Engineer: The target is a DUF3168 domain-containing protein from Betaproteobacteria, possibly just one domain of it: MADPLAWEMALTRAEFLRLLPVAVGDAPFRIDGDGIVSNGGPPPWRIRLEDRPPRAFGPVGIPVLAVTLEVDADGAARDAFIARFLLGYQRAGG

The starting binder is a nanobody, with both chains numbered sequentially: QVQLVESGGGLVQAGGSLRLSCTASGRTSSLFLAAWFRQAPGKEREFLATVNWNAGYTYYMDSVKGRFTISRDKGKNTVYLQMDSLKPEDTAVYYCTAIVTDEGLKMYWGQGTQVTVSS

Here is the predicted structure of the unmutated complex.
């Protein structure tokens, strides 16, 4: 059982979902409430999202989205998925 | 903050070899992964290989498996990419990345180093 990886992202749920297909290499997935599950692999994965209170930045709030990622793969393949996944959100953010 | 500096790129003939280096500095105590990507002209950035910083596990994409070797030296905060049997198709800007965990997952990039493989 792979350990879940959890962190916070400074983007909205809608923005996260818009970028997700590229981040997972156009692998198909389904959305089930706060959960997102790959339709197979390689590797199979699942994500859970939680909207958090925005972080204050003067008069505006910065969105905070908690992300939990599980990748059903051995350590090396899991690490590769994580690196490729994060690339998908770097291209959008900057 | 983590800063990454690549070196070792250049011009090489097909069949030749190059060794890229990437040295990390700054807040490096929570390095989790190091990886190499490349971007050829007119193409999207391509993942090549990763090494788990503490455990040393490596992973390679099929396009480079058997030709490229990723490694790291924890004492020097340096990751390497040994590239053998180079082909003109390997011509690209090569980027080092580091993923750290100390304030969530953060991905840092080097400036890139040009590798040109002539036929």
């Amino acid at each position: 059982m792979a350990d879940p990886l959890a962190w916070e992202m400074a983007l909205t749920r809608a923005e996260f979902l818009r970028l997700l297909p590229v981040a997972v290499g156009d692998a198909p997935f389904r959305i089930d409430g706060d959960g997102i599950v790959s339709n197979g692999g390689p590797p199979p994965w699942r994500i859970r999202l939680e909207d958090r209170p925005p972080r204050a930045f003067g008069p505006v709030g910065i969105p905070v989205l908690a992300v939990t990622l599980e990748v059903d793969a051995d350590g090396a393949a899991r690490d590769a998925f994580i690196a490729r996944f994060l690339l998908g959100y770097q291209r959008a953010g900057g | 903050q983590v800063q990454l500096v690549e070196s070792g790129g250049g011009l090489v003939q097909a069949g030749g070899s190059l060794r890229l280096s990437c040295t990390a500095s700054g807040r490096t105590s929570s390095l989790f992964l190091a990886a190499w990507f490349r971007q050829a002209p007119g193409k999207e950035r391509e993942f090549l290989a990763t090494v788990n910083w503490n455990a040393g596990y490596t992973y390679y994409m099929d396009s480079v498996k058997g030709r490229f070797t990723i490694s790291r030296d924890k004492g020097k905060n340096t990751v390497y990419l040994q590239m053998d049997s180079l082909k003109p198709e390997d011509t690209a800007v090569y980027y080092c990345t580091a993923i750290v965990t100390d304030e969530g997952l953060k991905m840092y990039w080097g400036q890139g180093t040009q590798v040109t493989v002539s036929s």

How does it sit?

Analyst: Every structure and binding effect here is a prediction; none is measured. The binder lies along the target's helical stretch from Gly75 to Gln90. CDR2 covers the Gly75 to Ala80 end, CDR1 meets Asp79 and Ile82, and the binder's framework residues Phe37, Arg45, Phe47 and Trp109 cover Ala80, Ala83, Arg84 and Leu87. CDR3 spans the target's Leu86 and a neighboring strand carrying Leu5 and Trp7.

Engineer: What does Tyr57Asp/Tyr59Arg do in CDR2?

Analyst: Tyr57 rests on the target's Gly75 and Ala76, and Tyr59 on Ala76, Ala77 and Ala80. Predicted binding is much weaker, with no reliable pose. Charges may be poor replacements for rings covering such small residues, especially an aspartate near the target's Asp79.

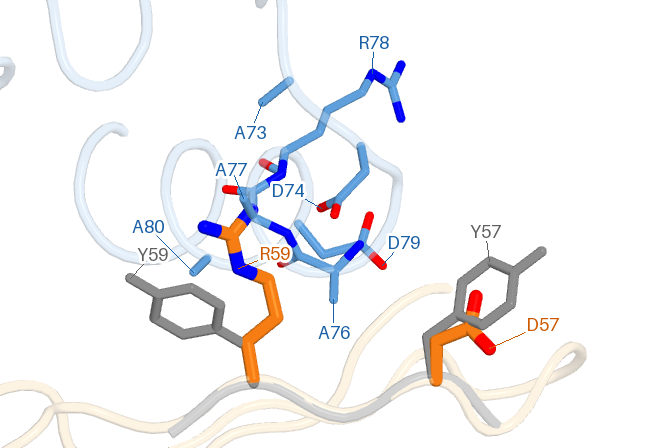
Tyr57Asp/Tyr59Arg overlaid on the earlier pose near target Ala76, Asp79 and Ala80, with old side chains gray, new ones orange and target residues blue. These views use one predicted model apiece and draw its polar contacts as dashes; the text follows the consensus of the predictions, so the two can differ.

Engineer: And Leu33Trp/Gly104Arg?

Analyst: Leu33 in CDR1 packs against the target's Asp79 and Ile82, while Gly104 in CDR3 grazes its Trp7. The pair brings a large predicted loss and an uncertain placement. Both add bulk, so crowding is plausible.

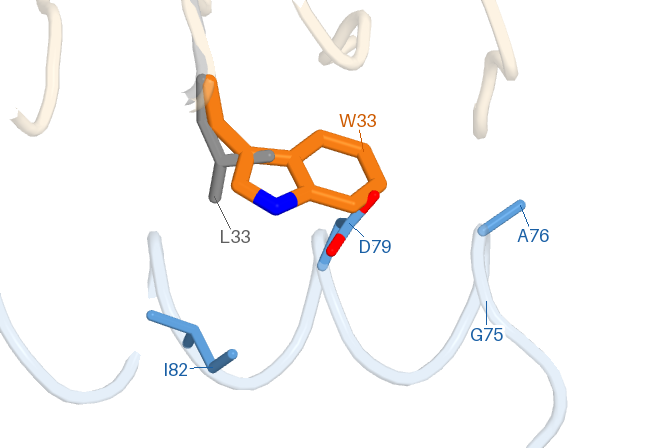
Leu33Trp overlaid on the earlier pose, beside target Asp79 and Ile82.

Engineer: What about Leu105Ile/Met107Pro in CDR3?

Analyst: Leu105 sits among the target's Leu5, Trp7 and Leu86, and Met107 lies against Leu86 and Gln90. The variant scores far below the start and has no dependable pose. Isoleucine branches close to the backbone and proline restricts it, so either could distort the loop.

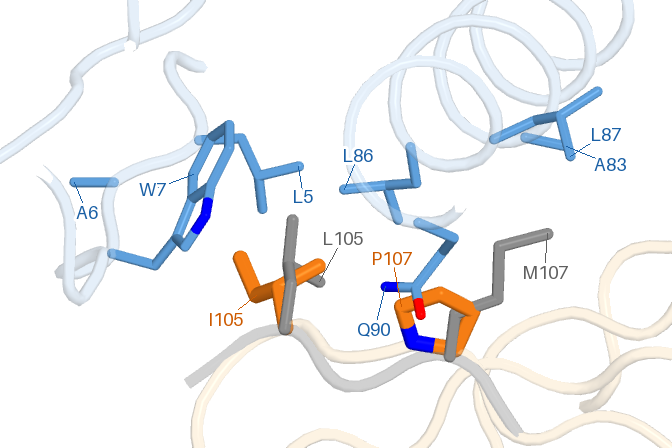
Leu105Ile/Met107Pro overlaid on the earlier pose, near target Trp7, Leu86 and Gln90.

Engineer: How does Tyr59Trp/Gly104Met fare?

Analyst: Tyr59 covers the target's helix alanines, and Gly104 skims its Trp7. Computed binding goes down sharply, leaving the pose unresolved. Tryptophan may be too broad for that patch, though the methionine could also be responsible.

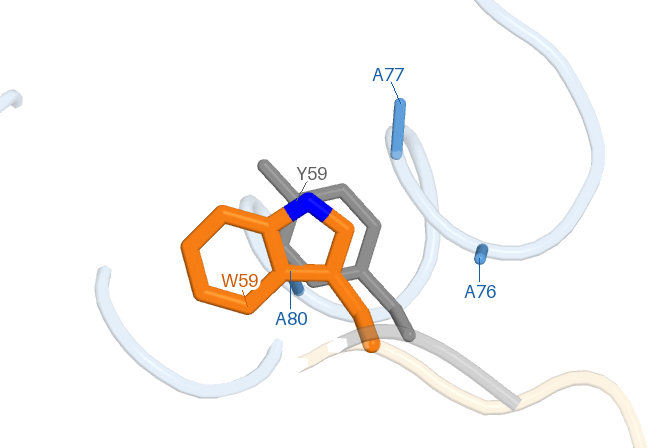
Tyr59Trp with target Ala76, Ala77 and Ala80.

Engineer: And Tyr59Asp/Leu105Met?

Analyst: These replace the ring over the target's alanines and the leucine beside its Trp7. They are predicted to diminish binding greatly, and no trustworthy pose emerges. Aspartate offers little nonpolar surface, and flexible methionine may fit less snugly than leucine.

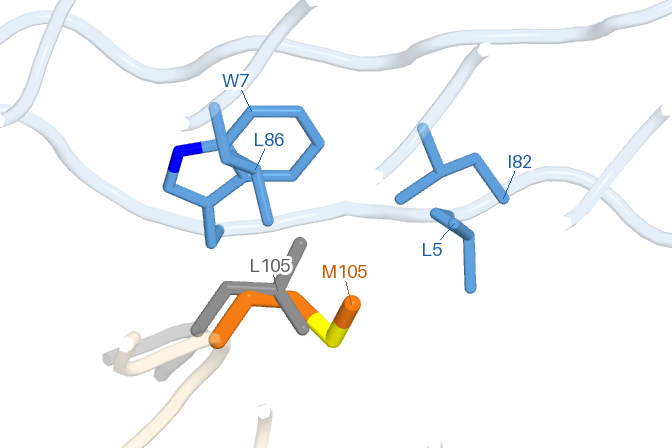
Leu105Met with target Leu5, Trp7, Ile82 and Leu86.

Engineer: What happens with Tyr57Arg/Thr58Tyr?

Analyst: Tyr57 lies on the target's Gly75 and Ala76, and Thr58 only brushes Ala76. Predicted binding is much stronger, so this becomes the working design. Arg57 keeps the packing, hydrogen-bonds to the target's Gly75 backbone and forms a salt bridge with Asp79, despite the like charge of Arg78 nearby. Tyr58 still makes little contact. That suggests arginine contributes more, although the two are not separated.

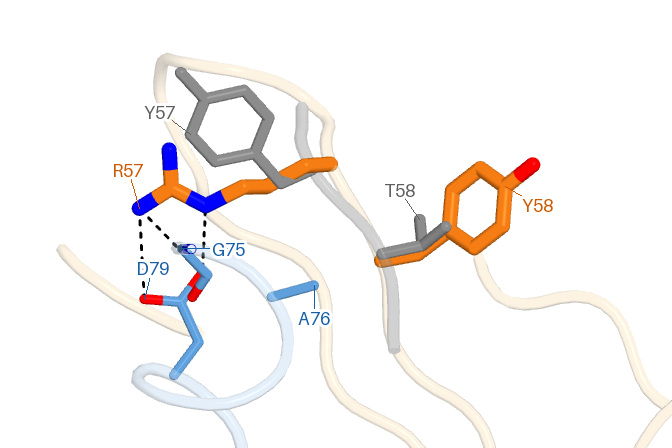
Tyr57Arg/Thr58Tyr with target Gly75, Ala76 and Asp79.

Engineer: What does Thr101Lys/Gly104Asp do from there?

Analyst: In CDR3, Thr101 has no steady contact and Gly104 just reaches the target's Trp7. There is a predicted gain, and both join the working design. Lys101 grazes the target's Leu5. Asp104 packs against Trp7 and Glu8 and hydrogen-bonds to the Glu8 backbone. Closer engagement of the strand may outweigh having two acidic groups together.

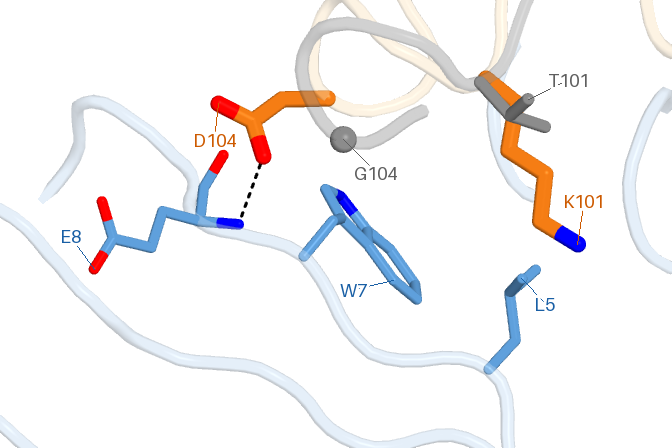
Thr101Lys/Gly104Asp with target Leu5, Trp7 and Glu8.

Engineer: And Tyr59Phe/Leu105Pro?

Analyst: Tyr59 covers the target's Ala76, Ala77 and Ala80, and Leu105 touches Leu5, Trp7 and Leu86. This scores far below the working design. Phe59 loses Ala77 and Pro105 loses Leu5. The binder's Asp104 also gives up its backbone hydrogen bond, and its Met61 leaves the target's Arg84. Proline may reshape CDR3, but the missing tyrosine hydroxyl could matter too.

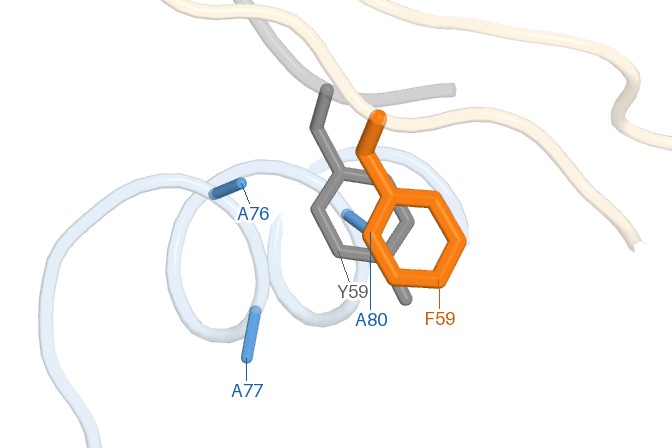
Tyr59Phe with target Ala76, Ala77 and Ala80.

Engineer: What about Asp104Leu/Leu105Pro?

Analyst: Asp104 bonds to the target's Glu8 backbone, and Leu105 nestles between strand and helix. Computed binding goes down steeply, with no settled pose. A leucine side chain cannot hydrogen-bond, and proline may again strain the loop.

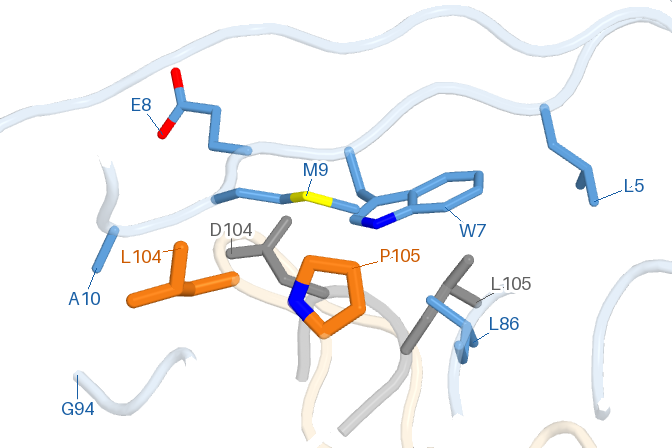
Asp104Leu/Leu105Pro near target Leu5, Trp7, Glu8 and Leu86.

Engineer: And Asp104Leu/Met107Pro?

Analyst: Asp104 meets the target's Trp7 and Glu8, and Met107 its Leu86 and Gln90. The predicted loss is large and the placement unreliable. CDR3 may be losing its hold on strand and helix together.

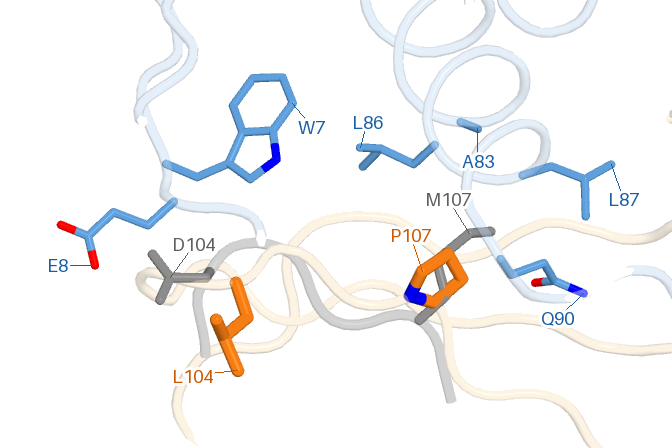
Asp104Leu/Met107Pro near target Trp7, Glu8, Leu86 and Gln90.

Engineer: How does Phe32Ile/Arg57Ser come out?

Analyst: Phe32 in CDR1 leans on the target's Ile82, while Arg57 covers Gly75 and Ala76 and pairs with Asp79. Predicted binding is far weaker, without a credible pose. Both replacements are smaller and probably leave helix surface uncovered.

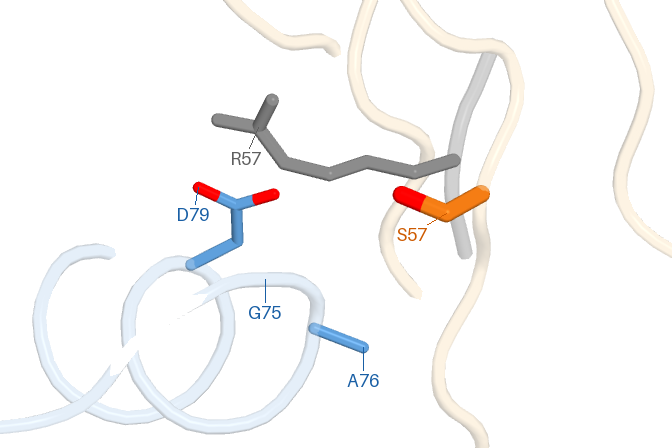
Arg57Ser with target Gly75, Ala76 and Asp79.

Engineer: What about Leu33Phe/Met107Pro?

Analyst: Leu33 contacts the target's Asp79 and Ile82, and Met107 its Leu86 and Gln90. The variant scores well below the working design, and its pose is uncertain. Pro107 recurs in large losses, so this says little about phenylalanine itself.

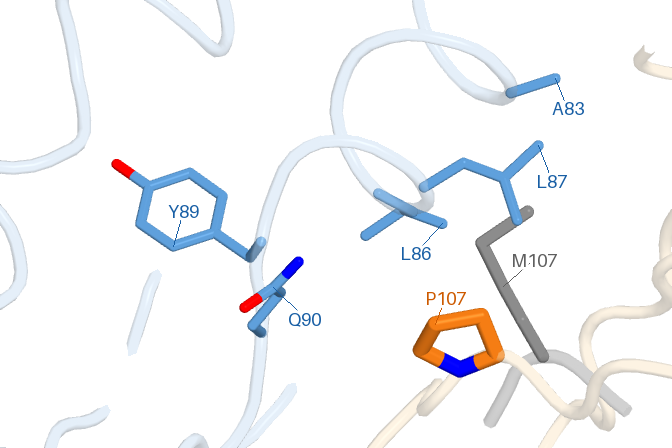
Met107Pro near target Leu86, Leu87 and Gln90.

Engineer: And Asn52Lys/Met107Gln?

Analyst: Asn52 in CDR2 hydrogen-bonds to the target's Asp79, and Met107 lies on Leu86 and Gln90. The pair is predicted to diminish binding severely, with no firm placement. Lysine complements the charge of Asp79 but may be too long here, while glutamine puts a polar group against leucine.

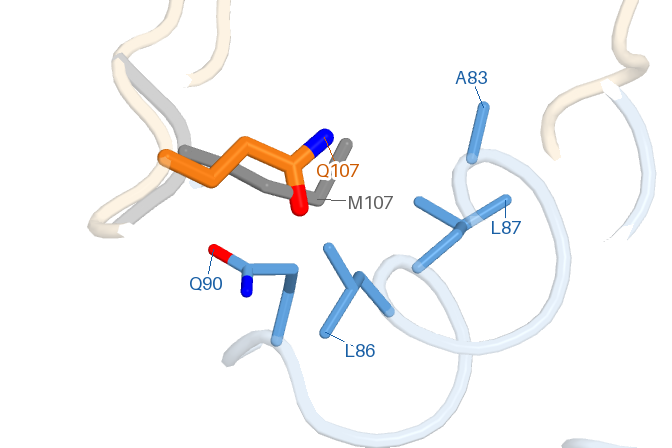
Met107Gln overlaid on the earlier pose, near target Leu86 and Gln90.

Engineer: What does Phe32Thr/Leu105Arg do?

Analyst: Both old residues make hydrophobic contacts, Phe32 with the target's Ile82 and Leu105 around Trp7 and Leu86. Computed binding goes far down, and no convincing pose remains. A small polar group and a charge are probably poor partners for that greasy surface.

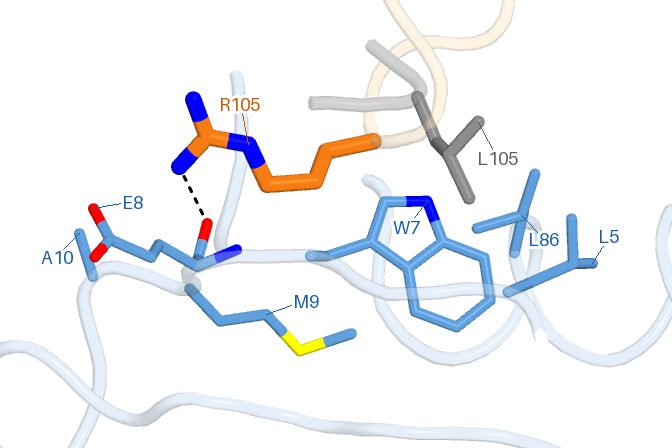
Leu105Arg near target Leu5, Trp7 and Leu86.

Engineer: And Ile99Leu/Asp104Leu?

Analyst: Ile99 in CDR3 packs against the target's Ala83 and Leu86, and Asp104 against Trp7 and Glu8. A large predicted loss follows, with the pose in doubt. Ile99Leu is conservative but changes the branching, and Leu104 appears in earlier losses, so either could contribute.

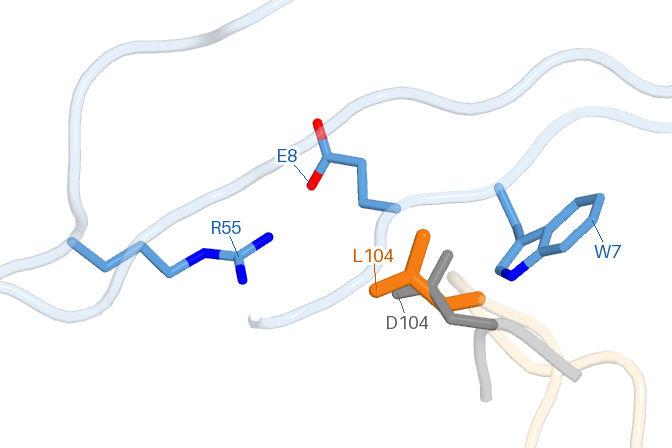
Asp104Leu overlaid on the earlier pose, near target Trp7, Glu8 and Arg55.

Engineer: What about Tyr59Val/Asp104Trp?

Analyst: Tyr59 spans the target's alanines, and Asp104 sits at its strand. Predicted binding is much weaker, and the binder has no reliable position. Valine may cover too little, while tryptophan may crowd the loop.

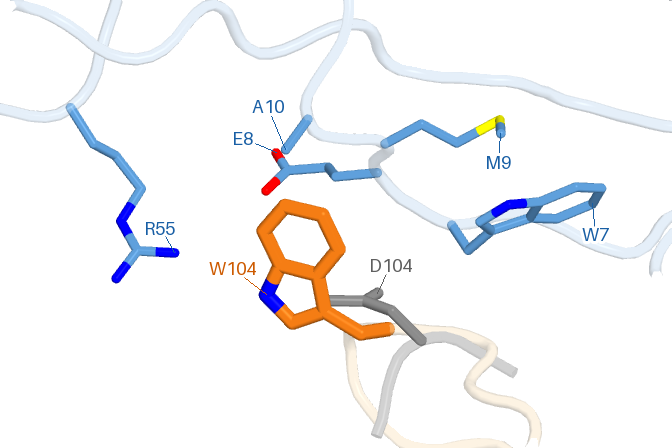
Asp104Trp near target Trp7, Glu8 and Arg55.

Engineer: How does Tyr58Leu/Glu103Arg fare?

Analyst: Tyr58 brushes the target's Ala76, and Glu103 in CDR3 has no lasting contact. The pair is predicted to boost binding and enters the working design. Leu58 remains peripheral. Arg103 packs against the target's Glu8, making a salt bridge and a backbone-to-backbone hydrogen bond, though the target's Arg55 is close. The binder's Asp104 withdraws from Glu8, while its Phe32 and Lys101 settle on the target's Leu5 and its Phe37 on Ala83. Presenting a positive charge to Glu8 in place of a negative one is a likely contributor.

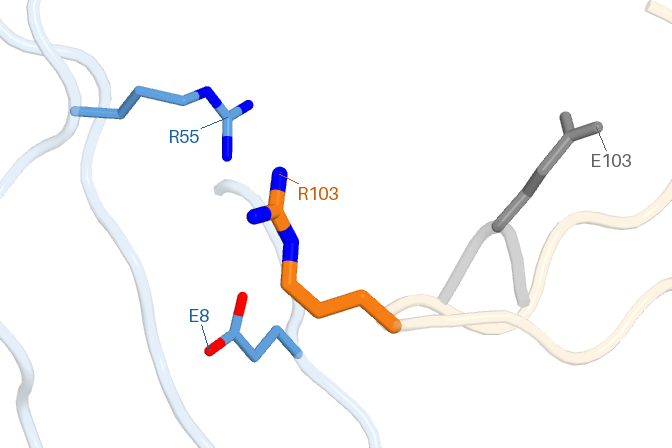
Glu103Arg with target Glu8 and Arg55, the old binder overlaid on the new pose.

Engineer: And Asp104Gly/Met107Pro?

Analyst: Asp104 now only skims the target's Trp7 and Glu8, while Met107 still packs against Leu86 and Gln90. This scores far below the working design. Gly104 grazes Trp7, and Pro107 keeps Gln90 but loses Leu86. The binder's Phe32 leaves the target's Leu5, its Phe37 and Phe47 leave Ala83, and its Arg45 meets the like-charged Arg91 of the target. The whole interface seems to shift, plausibly because of the proline, though glycine may also loosen the loop.

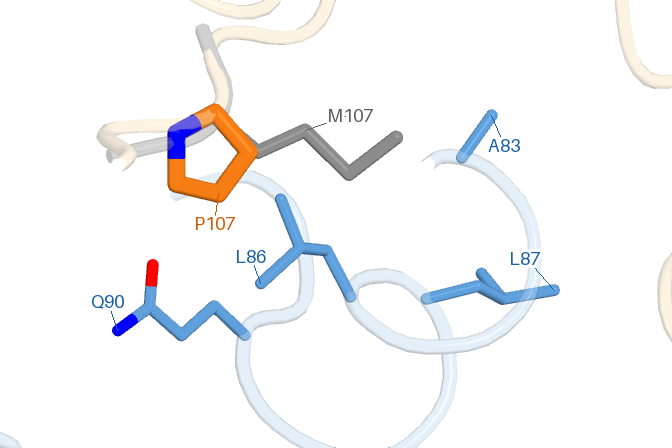
Met107Pro with target Ala83, Leu86, Leu87 and Gln90.

Engineer: What about Arg57His/Arg103Lys?

Analyst: The arginines form salt bridges with the target's Asp79 and Glu8, respectively. Predicted binding is about unchanged, so the working design stays. His57 still packs against Gly75 and Ala76, and Lys103 keeps the backbone hydrogen bond. Both salt bridges disappear, but so do the close approaches to the target's Arg78 and Arg55. Those effects may cancel, or packing and backbone pairing may matter more than the bridges.

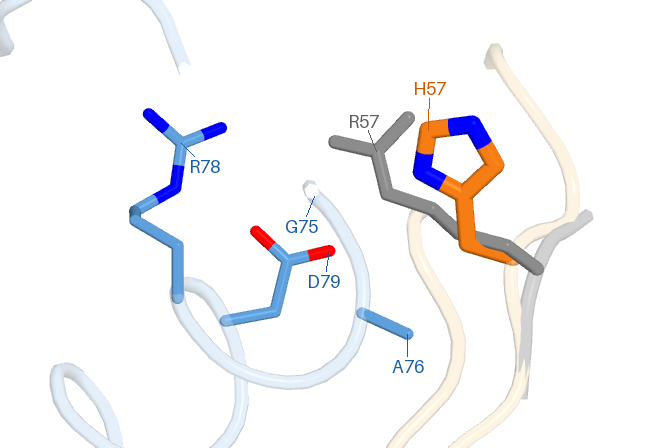
Arg57His with target Gly75, Ala76, Arg78 and Asp79.

Engineer: Which design comes out best overall?

Analyst: The one carrying Tyr57Arg/Thr58Leu/Thr101Lys/Glu103Arg/Gly104Asp. Its predicted binding is far stronger than the start's, and its modelled interface is confident: QVQLVESGGGLVQAGGSLRLSCTASGRTSSLFLAAWFRQAPGKEREFLATVNWNAGRLYYMDSVKGRFTISRDKGKNTVYLQMDSLKPEDTAVYYCTAIVKDRDLKMYWGQGTQVTVSS

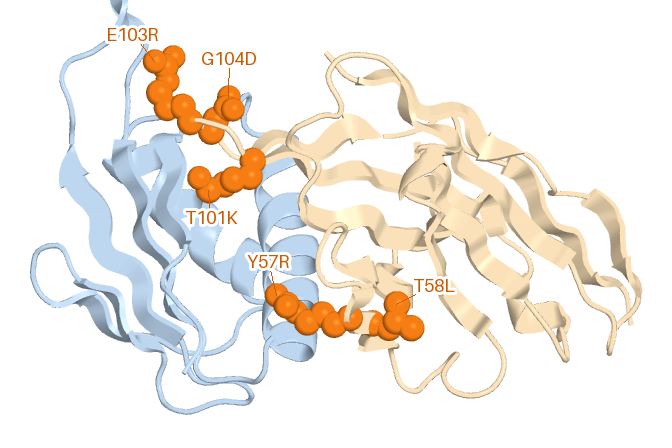
The final complex, with the target pale blue, the binder pale orange and side chains that differ from the start as orange spheres.

Engineer: So what does this target want from a binder?

Analyst: The predictions favor keeping a largely hydrophobic face against its helix: the binder's Phe32 and Leu33 at Ile82, Tyr59 over the alanines, Ile99, Leu105 and Met107 around Leu86, and the framework aromatics over Ala83 and Leu87. The binder's Asn52 supplies a short hydrogen-bonding partner for the target's Asp79.

At the edges, they favor arginine at binder position 57, covering the target's Gly75 and Ala76, and at 103, pairing with the Glu8 backbone. Histidine at 57 with lysine at 103 does about as well. The binder's Lys101, which ends up hydrogen-bonded to the target's Ala6 backbone, and its small polar Asp104 complete the favored loop.

They disfavor proline at binder positions 105 and 107, bulky residues at 104, larger rings at 33, smaller residues at 32 and every replacement tried for Tyr59. Because the substitutions all come in pairs, each warning about a single position remains an inference.